Interviewer: The target is (S)-2-haloacid dehalogenase from Alphaproteobacteria.

Target sequence: MIPNTILFDAYGTLLDVSGPGRRLAEKYGDIANDIGARVRILQITYSWHSSMMGRYAPFFDLTRHAVNVAMAEHGFQHEAFLEEFMEGFAQIEAFPDVAETLVLLKEQGINPVILSNGEKRYLERAFSHAGLMEQLSDIITVEEIRIFKPTMDVYRHAQEKCLVRGFVSSNPWDVTGASTFGFRTFWLNRQNRVFDGLAKPDDYSMIRSLKDILHHMANS

Starting minibinder: MEYSPKEQEAHDLIQRLKGALGDPGEAERLREEIEDRLVELQKAARTKRSKEALYRLEDEFFAI

Here is the predicted structure of the unmutated complex.
Amino acid sequence: MIPNTILFDAYGTLLDVSGPGRRLAEKYGDIANDIGARVRILQITYSWHSSMMGRYAPFFDLTRHAVNVAMAEHGFQHEAFLEEFMEGFAQIEAFPDVAETLVLLKEQGINPVILSNGEKRYLERAFSHAGLMEQLSDIITVEEIRIFKPTMDVYRHAQEKCLVRGFVSSNPWDVTGASTFGFRTFWLNRQNRVFDGLAKPDDYSMIRSLKDILHHMANS
Amino acid sequence: MEYSPKEQEAHDLIQRLKGALGDPGEAERLREEIEDRLVELQKAARTKRSKEALYRLEDEFFAI
């Protein structure tokens, strides 16, 4: 059991899910950003449907289907785009504030652990590419249990591996799931958005930057 | 704050740990016992009161 753990969501929290569309916008124009935004909605929706139906598929397979659907919805027919998007998603970049925050947490004796809907091999590629693997104490994925967030099984799976002190996500539906399970939960709201999840304000603490977690968890 | 019996047991172990830091073997044993109690409290905490008690115990423990 990993002690003194803060669990972090990966996609959208530490890893910039807008990156693949933004990169392809240089080649294809702003429609690539629109497709990327739609892919984000669809991949999440598909993970919920998959879990409700009891029919697990790897998150990257759900993402590939989302890209195909989003392209069709936009009347966008470029054969190379799908594979270029999927490659960009496999090599997704971290947000700029992640590296320093993880170092500071480790210096405080806090173990940062990933809890993600993704596949471990792709998360390892992304975090290795970002130079962050040494800062992570573990990467926990739904791949081992074949059911997606926000099912309670996912948070229980992490609780069995870690003594969890906090849970951080930018996604209100994930914040809602983690707080419903009983984790001390932090909503990372980098863009000052309205909370569109079902958790009540008393069920989580809002933070505006990743480093703000240190103010809640500092060892004086 | 008024602790439940199980919360009070965890609190008492945390106080013992603070007094045992000069004994590495006893300190390690107490840390492991406190961790087990905190896991059980995490599974049981469902109300605002019990969550606040748990967070206070966790913050105190991990500050050591």
């Amino acid at each position: 059991m990993i002690p003194n753990t803060i669990l972090f969501d990966a996609y959208g929290t530490l890893l910039d899910v807008s990156g693949p569309g933004r990169r392809l916008a240089e080649k294809y124009g702003d429609i690539a950003n629109d497709i990327g935004a739609r892919v984000r909605i669809l991949q999440i929706t598909y993970s919920w449907h998959s879990s409700m139906m009891g029919r697990y598929a790897p998150f990257f397979d759900l993402t590939r289907h989302a890209v195909n659907v989003a392209m069709a919805e936009h009347g966008f027919q470029h054969e190379a785009f799908l594979e270029e998007f999927m490659e960009g998603f496999a090599q997704i970049e971290a947000f700029p504030d992640v590296a320093e925050t993880l170092v500071l947490l480790k210096e405080q004796g806090i173990n940062p652990v990933i809890l993600s809907n993704g596949e471990k091999r792709y998360l390892e590629r992304a975090f290795s590419h970002a130079g962050l693997m040494e800062q992570l104490s573990d990467i926990i994925t739904v791949e081992e249990i074949r059911i997606f967030k926000p099912t309670m099984d996912v948070y229980r799976h992490a609780q069995e591996k870690c003594l969890v002190r906090g849970f951080v996500s930018s996604n209100p539906w994930d914040v809602t799931g983690a707080s419903t399970f009983g984790f001390r939960t932090f909503w990372l709201n980098r863009q000052n958005r309205v909370f569109d999840g079902l958790a009540k304000p008393d069920d989580y603490s809002m933070i505006r930057s990743l480093k703000d977690i240190l103010h809640h968890m500092a060892n004086s | 704050m008024e602790y439940s019996p199980k919360e009070q047991e965890a609190h008492d172990l945390i106080q013992r740990l603070k007094g045992a830091l000069g004994d590495p073997g006893e300190a390690e044993r107490l840390r492991e016992e406190i961790e087990d109690r905190l896991v059980e409290l995490q599974k049981a905490a469902r109300t605002k009161r019990s969550k606040e008690a748990l967070y206070r115990l966790e913050d105190e423990f991990f500050a050591i």

Every structure and binding outcome here is computed, not measured.

The first candidate is R46T+D59L. The binder's loop residue Arg46 grazes target Phe181, while its Asp59, on helix 3, forms salt bridges with target Arg165 and Arg184. What's the likely effect?

Designer: Likely a large loss in binding, with no reliable placement on the target. Leucine cannot pair with the arginines' positive charges, which probably matters more than the loop change, though the two are not separated.

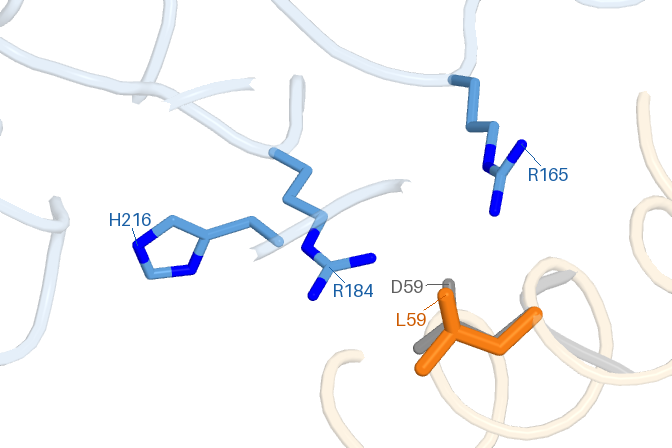
D59L overlaid on the parent's pose, with the old side chain gray, the new one orange, and target Arg165, Arg184 and His216 blue. The close-ups each come from a single predicted structure, whose polar contacts are dashed; the discussion ignores those that don't recur across predictions.

Interviewer: On binder helix 2, Gln42 hydrogen-bonds to the backbone of target Val164, and Lys43 brushes target Gln159. How does Q42D+K43H affect recognition?

Designer: Predicted recognition is essentially the same, so the parent stays. Both new residues rest against target Gln159, and Asp42 hydrogen-bonds to it. Binder Tyr55 also gains hydrogen bonds to the backbone of target Gly182 and Arg184, which may offset the lost Val164 bond.

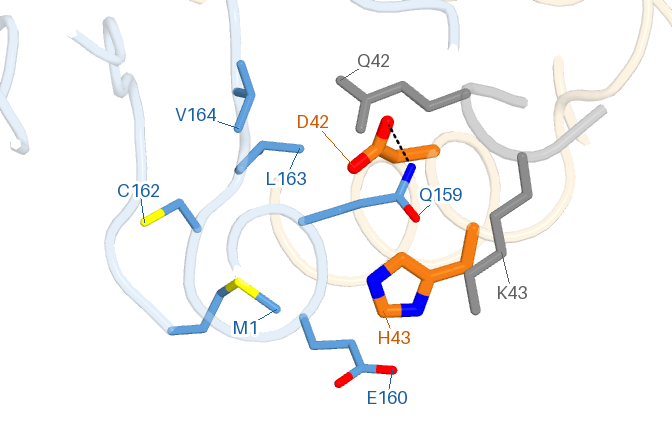
Q42D+K43H beside target Gln159, Leu163 and Val164.

Interviewer: Binder Glu35, on helix 2, lies against target Leu163, and Asp59 pairs with the target arginines. What is predicted for E35Q+D59E?

Designer: Decline. No dependable pose emerges. Glutamate keeps the charge at 59 but is longer, so it may fit the arginines less well. The replacement at 35 could also contribute.

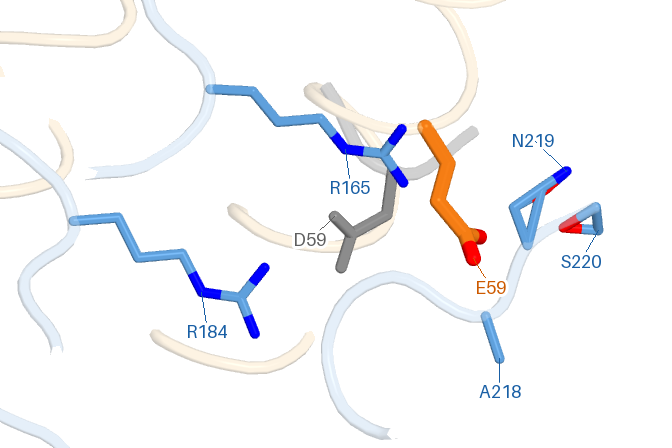
D59E with target Arg165, Arg184 and Ser220.

Interviewer: R46M+F62V changes the binder's Arg46, near target Phe181, and its Phe62, which sits on helix 3 against target Asn4, Leu163 and Arg165. What's the likely effect?

Designer: Likely a loss in binding, and the binder's position becomes uncertain. Valine is hydrophobic, but probably too short to cover the surface the ring does.

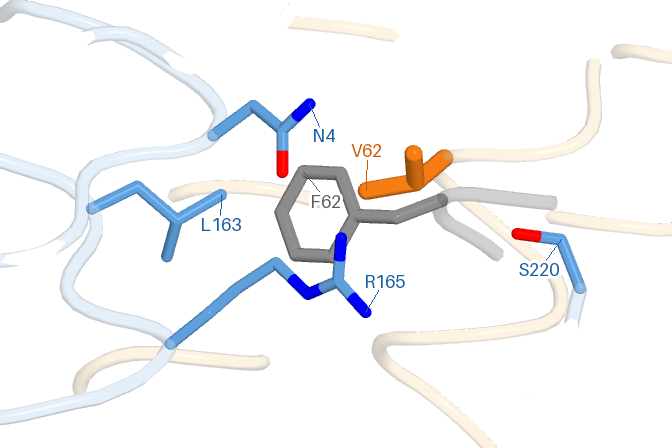
F62V with target Asn4, Leu163 and Arg165.

Interviewer: Along binder helix 2, Glu35 meets target Leu163 and Val39 meets target Met1. Could you help me understand recognition with E35L+V39Y?

Designer: It looks about the same in the prediction, and neither replacement is kept. Leu35 contacts target Pro3, while Tyr39 spreads across target Met1, Gln159 and Leu163. The site seems to have room for a larger residue at 39, but the broader contact brings this pair no net benefit.

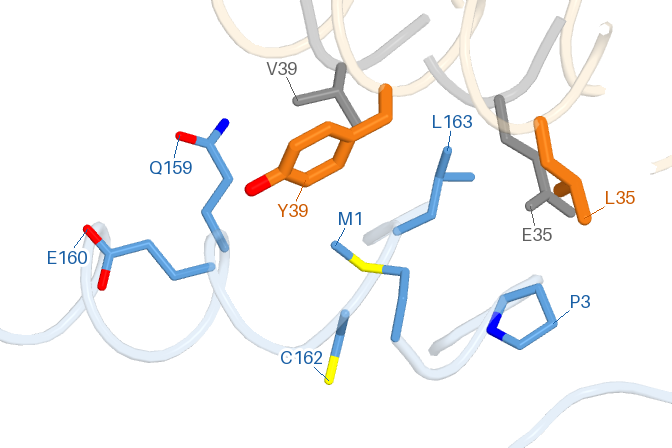
E35L+V39Y near target Met1, Pro3, Gln159 and Leu163.

Interviewer: Binder Gln42 bonds to the target's Val164 backbone, and Tyr55, on helix 3, leans on target Arg184. A verdict on the predicted consequence of Q42L+Y55A?

Designer: Decline, and a steep one, without a trustworthy pose. Leucine's side chain cannot hydrogen-bond, and alanine has no ring to lay against the arginine. Either loss could be responsible.

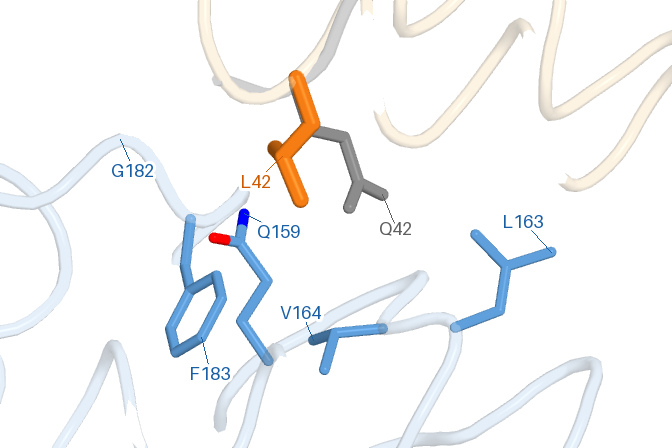
Q42L overlaid on the parent's pose, near target Gln159, Leu163 and Val164.

Interviewer: Y55Q+E58W replaces that same tyrosine, along with binder Glu58 on helix 3, which only skims target Val164 and Arg165. What's the likely effect?

Designer: Likely a large loss in binding. The complex is too uncertain to read contacts from. Glutamine may be a poor substitute for the flat ring, and tryptophan may crowd the interface.

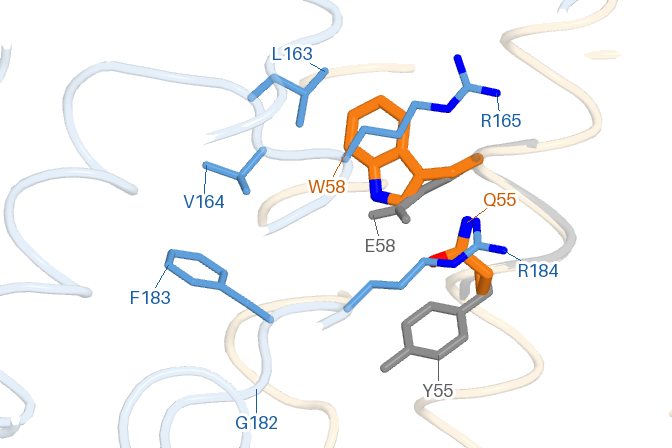
Y55Q+E58W overlaid on the parent's pose, with target Val164, Arg165 and Arg184.

Interviewer: On binder helix 3, Lys51 just reaches target Ser179, and Phe62 covers target Asn4, Leu163 and Arg165. What happens to recognition with K51Y+F62M?

Designer: Predicted recognition suffers badly, and no clear docking position appears. Flexible methionine may fill the site less well than a rigid ring, although added bulk at 51 is another possible cause.

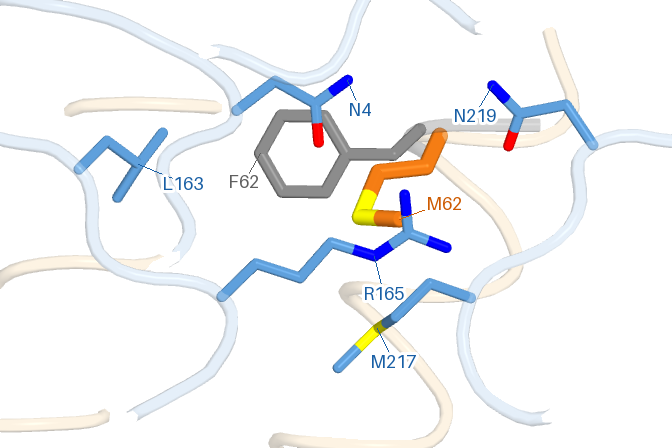
F62M overlaid on the parent's pose, with target Asn4, Leu163 and Arg165.

Interviewer: Q42D+F62S alters the binder's link to the target's Val164 backbone and its ring against target Leu163. Your prediction?

Designer: Decline, by a wide margin, with the pose unresolved. Q42D is tolerated alongside K43H, so suspicion falls on the small, polar serine, which offers little packing surface.

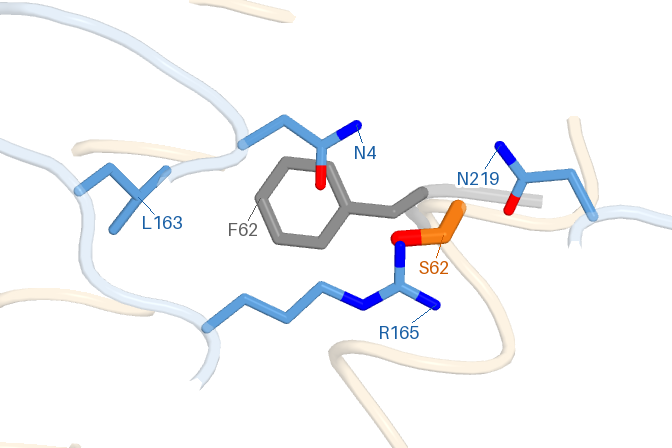
F62S overlaid on the parent's pose, near target Asn4, Leu163 and Arg165.

Interviewer: What's the likely effect of R46K+F62Y? Binder Arg46 lightly touches target Phe181, and Phe62 rests on target Asn4, Leu163 and Arg165.

Designer: Likely no real change, so the parent remains. Lys46 makes no lasting contact. Tyr62 keeps target Asn4 and Arg165 but loses Leu163, and binder Lys48 gains a salt bridge to target Asp202. A ring of similar size appears acceptable at 62 in this setting.

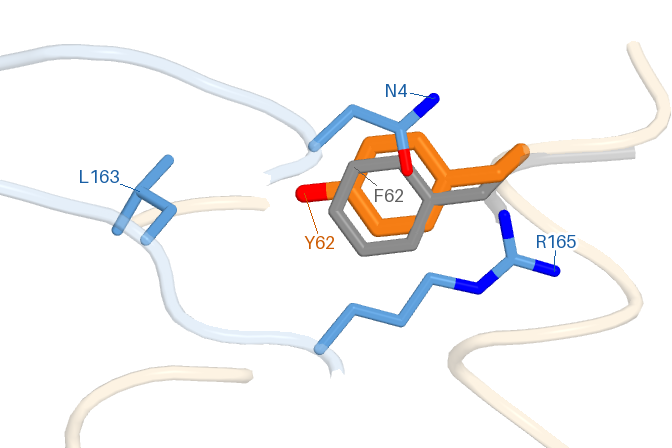
F62Y beside target Asn4, Leu163 and Arg165.

Interviewer: D59Y+F62E replaces the binder's aspartate at target Arg165 and Arg184, and its phenylalanine at target Leu163. How does recognition fare?

Designer: It is predicted to suffer greatly, with no convincing pose. The binder still has an acid and a ring, but in exchanged places. That suggests each needs its own partner, with charge facing the arginines and nonpolar surface facing the leucine.

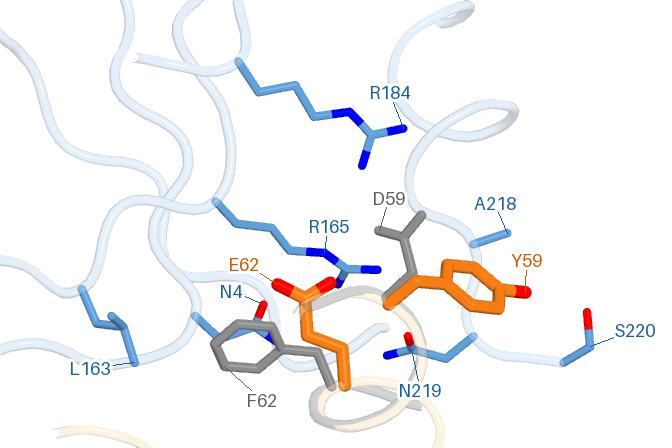
D59Y+F62E overlaid on the parent's pose, with target Leu163, Arg165 and Arg184.

Interviewer: Binder Glu35 touches target Leu163, and Asp59 bridges to the target arginines. Describe the predicted consequence of E35H+D59E.

Designer: Decline. There is no firm pose to explain it. Both candidates containing D59E fare worse, hinting that length matters as well as charge, but both also change position 35.

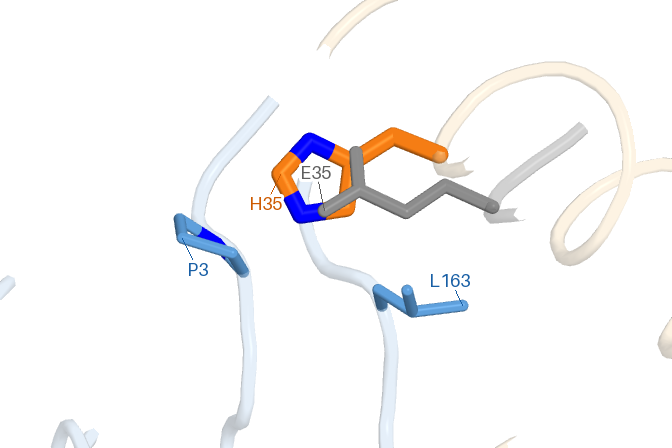
E35H near target Pro3 and Leu163.

Interviewer: Binder Val39 contacts target Met1, while Glu58 skims target Val164 and Arg165. What's the likely effect of V39L+E58A?

Designer: Likely a large gain in binding, and this becomes the parent. Leu39 reaches target Leu163 as well as Met1, while Ala58 only grazes Arg165. Binder Gln42 now rests on target Gln159 and adds hydrogen bonds to the backbone of Gln159 and Cys162, while binder Glu35 leaves Leu163. Leucine may fill the hydrophobic patch better, and alanine may let the helices settle closer, but neither can be credited alone.

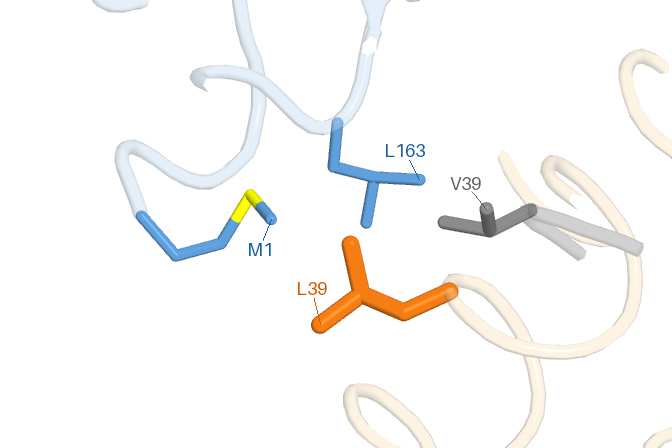
V39L with target Met1 and Leu163.

Interviewer: In this parent, binder Glu35 hardly reaches target Pro3. Binder Lys51 hydrogen-bonds to the backbone of target Phe181 and lies against Gly182. What does E35I+K51N do for recognition?

Designer: Predicted recognition improves, and both replacements join the parent. Ile35 has no stable target contact, and Asn51 stays against Gly182 without the Phe181 bond. The contacts don't explain this gain.

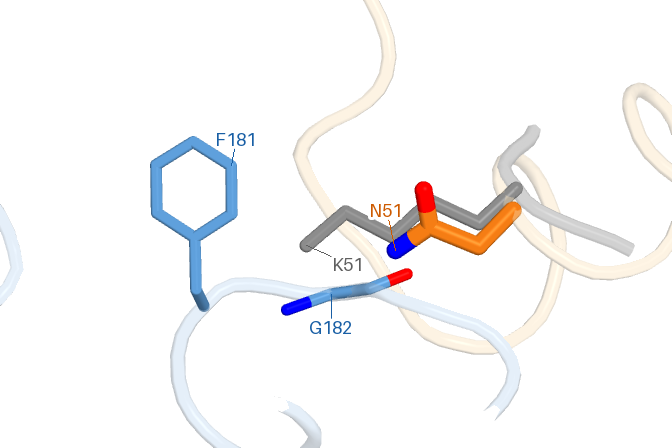
K51N with target Phe181 and Gly182.

Interviewer: Binder Gln42 now bonds to the backbone of target Gln159, Cys162 and Val164, and Phe62 still covers target Asn4, Leu163 and Arg165. A verdict on Q42A+F62Y?

Designer: Decline, predicted to be large. Ala42 scarcely meets target Met1 and Gln159, and the binder shifts. Tyr62 retains the ring's contacts and adds target Pro3. Binder Asn51 gains hydrogen bonds to target Gln159 and Phe181, but Tyr55 loses its bonds to the target backbone. Since F62Y is tolerated in the earlier parent, losing the glutamine is the likelier cause.

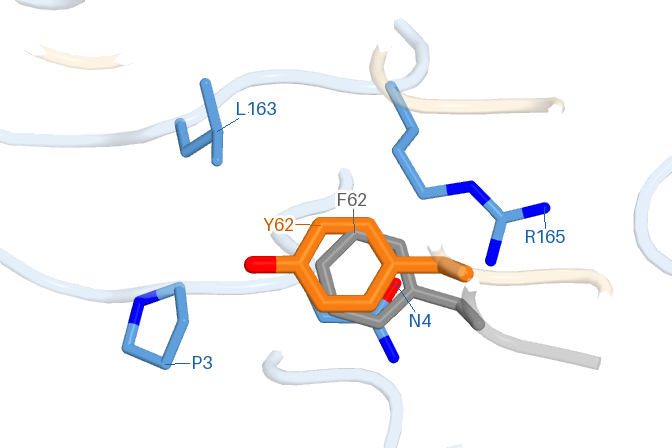
F62Y with target Pro3, Asn4, Leu163 and Arg165.

Interviewer: Binder Leu39 sits against target Met1 and Leu163. Binder Tyr55 contacts target Arg165, Phe183 and Arg184, and bonds to the backbone of Gly182 and Arg184. What's the likely effect of L39K+Y55L?

Designer: Likely a large loss in binding, with no settled placement. Lysine brings charge to a hydrophobic patch, and leucine lacks tyrosine's ring and hydroxyl. Both plausibly hurt.

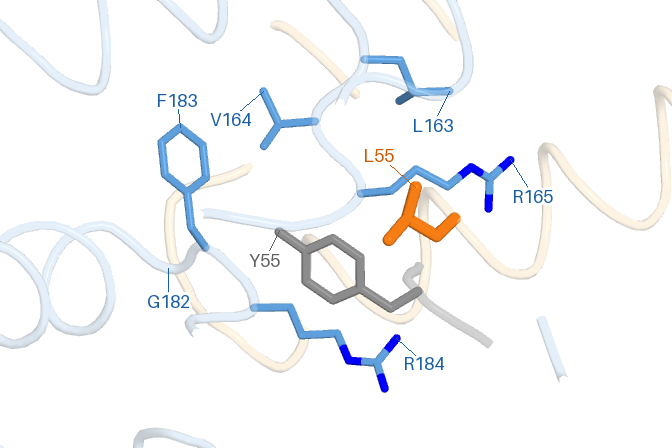
Y55L near target Arg165, Gly182, Phe183 and Arg184.

Interviewer: Q42W+F62W replaces the binder's glutamine along the target backbone and its ring by target Asn4, Leu163 and Arg165. How is recognition affected?

Designer: It suffers severely in the prediction, and the bound arrangement is unclear. Tryptophan probably cannot reproduce the compact amide's hydrogen bonds at 42, and it may also be too large at 62.

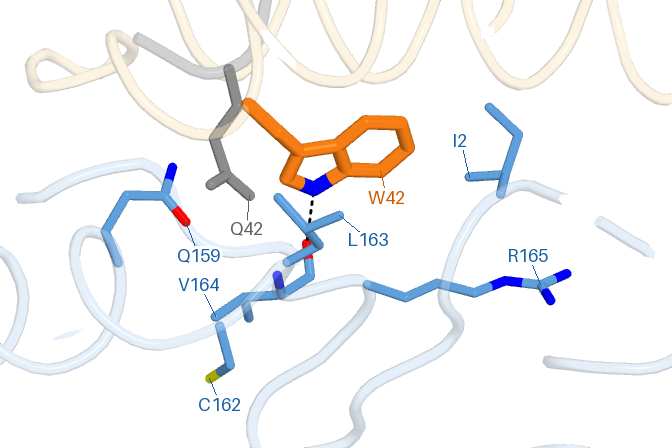
Q42W beside target Gln159, Cys162, Leu163 and Val164.

Interviewer: Binder Tyr55 packs and hydrogen-bonds along target Gly182 to Arg184, whereas Glu60, also on helix 3, has no persistent target contact. What is predicted for Y55R+E60G?

Designer: Decline, a large one. Arg55 still lies against target Arg184, but this brings positive charges together, and the backbone bonds are gone. Repulsion is a plausible cause. Gly60 makes no steady contact, though glycine could weaken the helix.

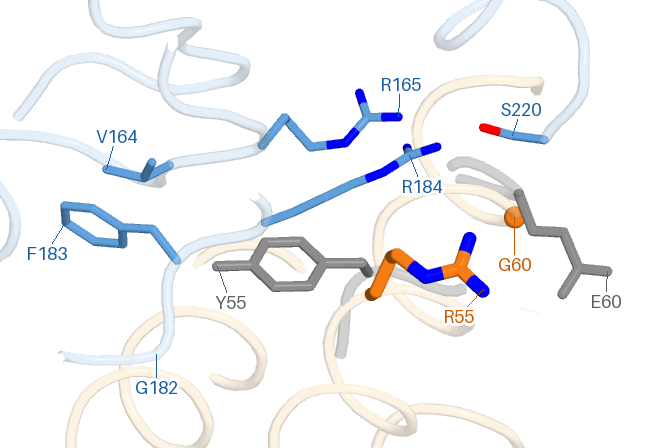
Y55R+E60G with target Arg165, Gly182, Phe183 and Arg184.

Interviewer: Which design comes out best overall?

Designer: The one carrying E35I+V39L+K51N+E58A. It has a confidently modelled interface and is predicted to bind far better than the start.

Final sequence: MEYSPKEQEAHDLIQRLKGALGDPGEAERLREEIIDRLLELQKAARTKRSNEALYRLADEFFAI

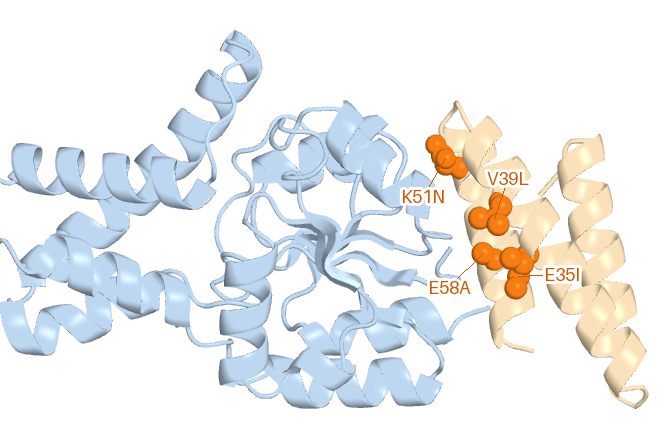
The final complex, with the target pale blue, the binder pale orange and the side chains that differ from the start as orange spheres.

Interviewer: What does this target want from a binder?

Designer: On binder helix 2, the predictions favor leucines at 38 and 39 against target Leu163, with Leu39 also covering Met1. Glutamine at 42 supplies hydrogen bonds to the target backbone. On helix 3, they favor tyrosine at 55 for packing and backbone bonds around target Arg184, aspartate at 59 for target Arg165 and Arg184, and a phenylalanine-sized ring at 62. Ala58, Ile35 and Asn51 belong to favorable pairs, but their individual roles are unresolved.

The predictions argue against positive charge at 39 or 55, nonpolar replacements at 42, removing the ring at 55 or 62, and removing or lengthening the acid at 59. Each of these warnings is inferred from paired replacements.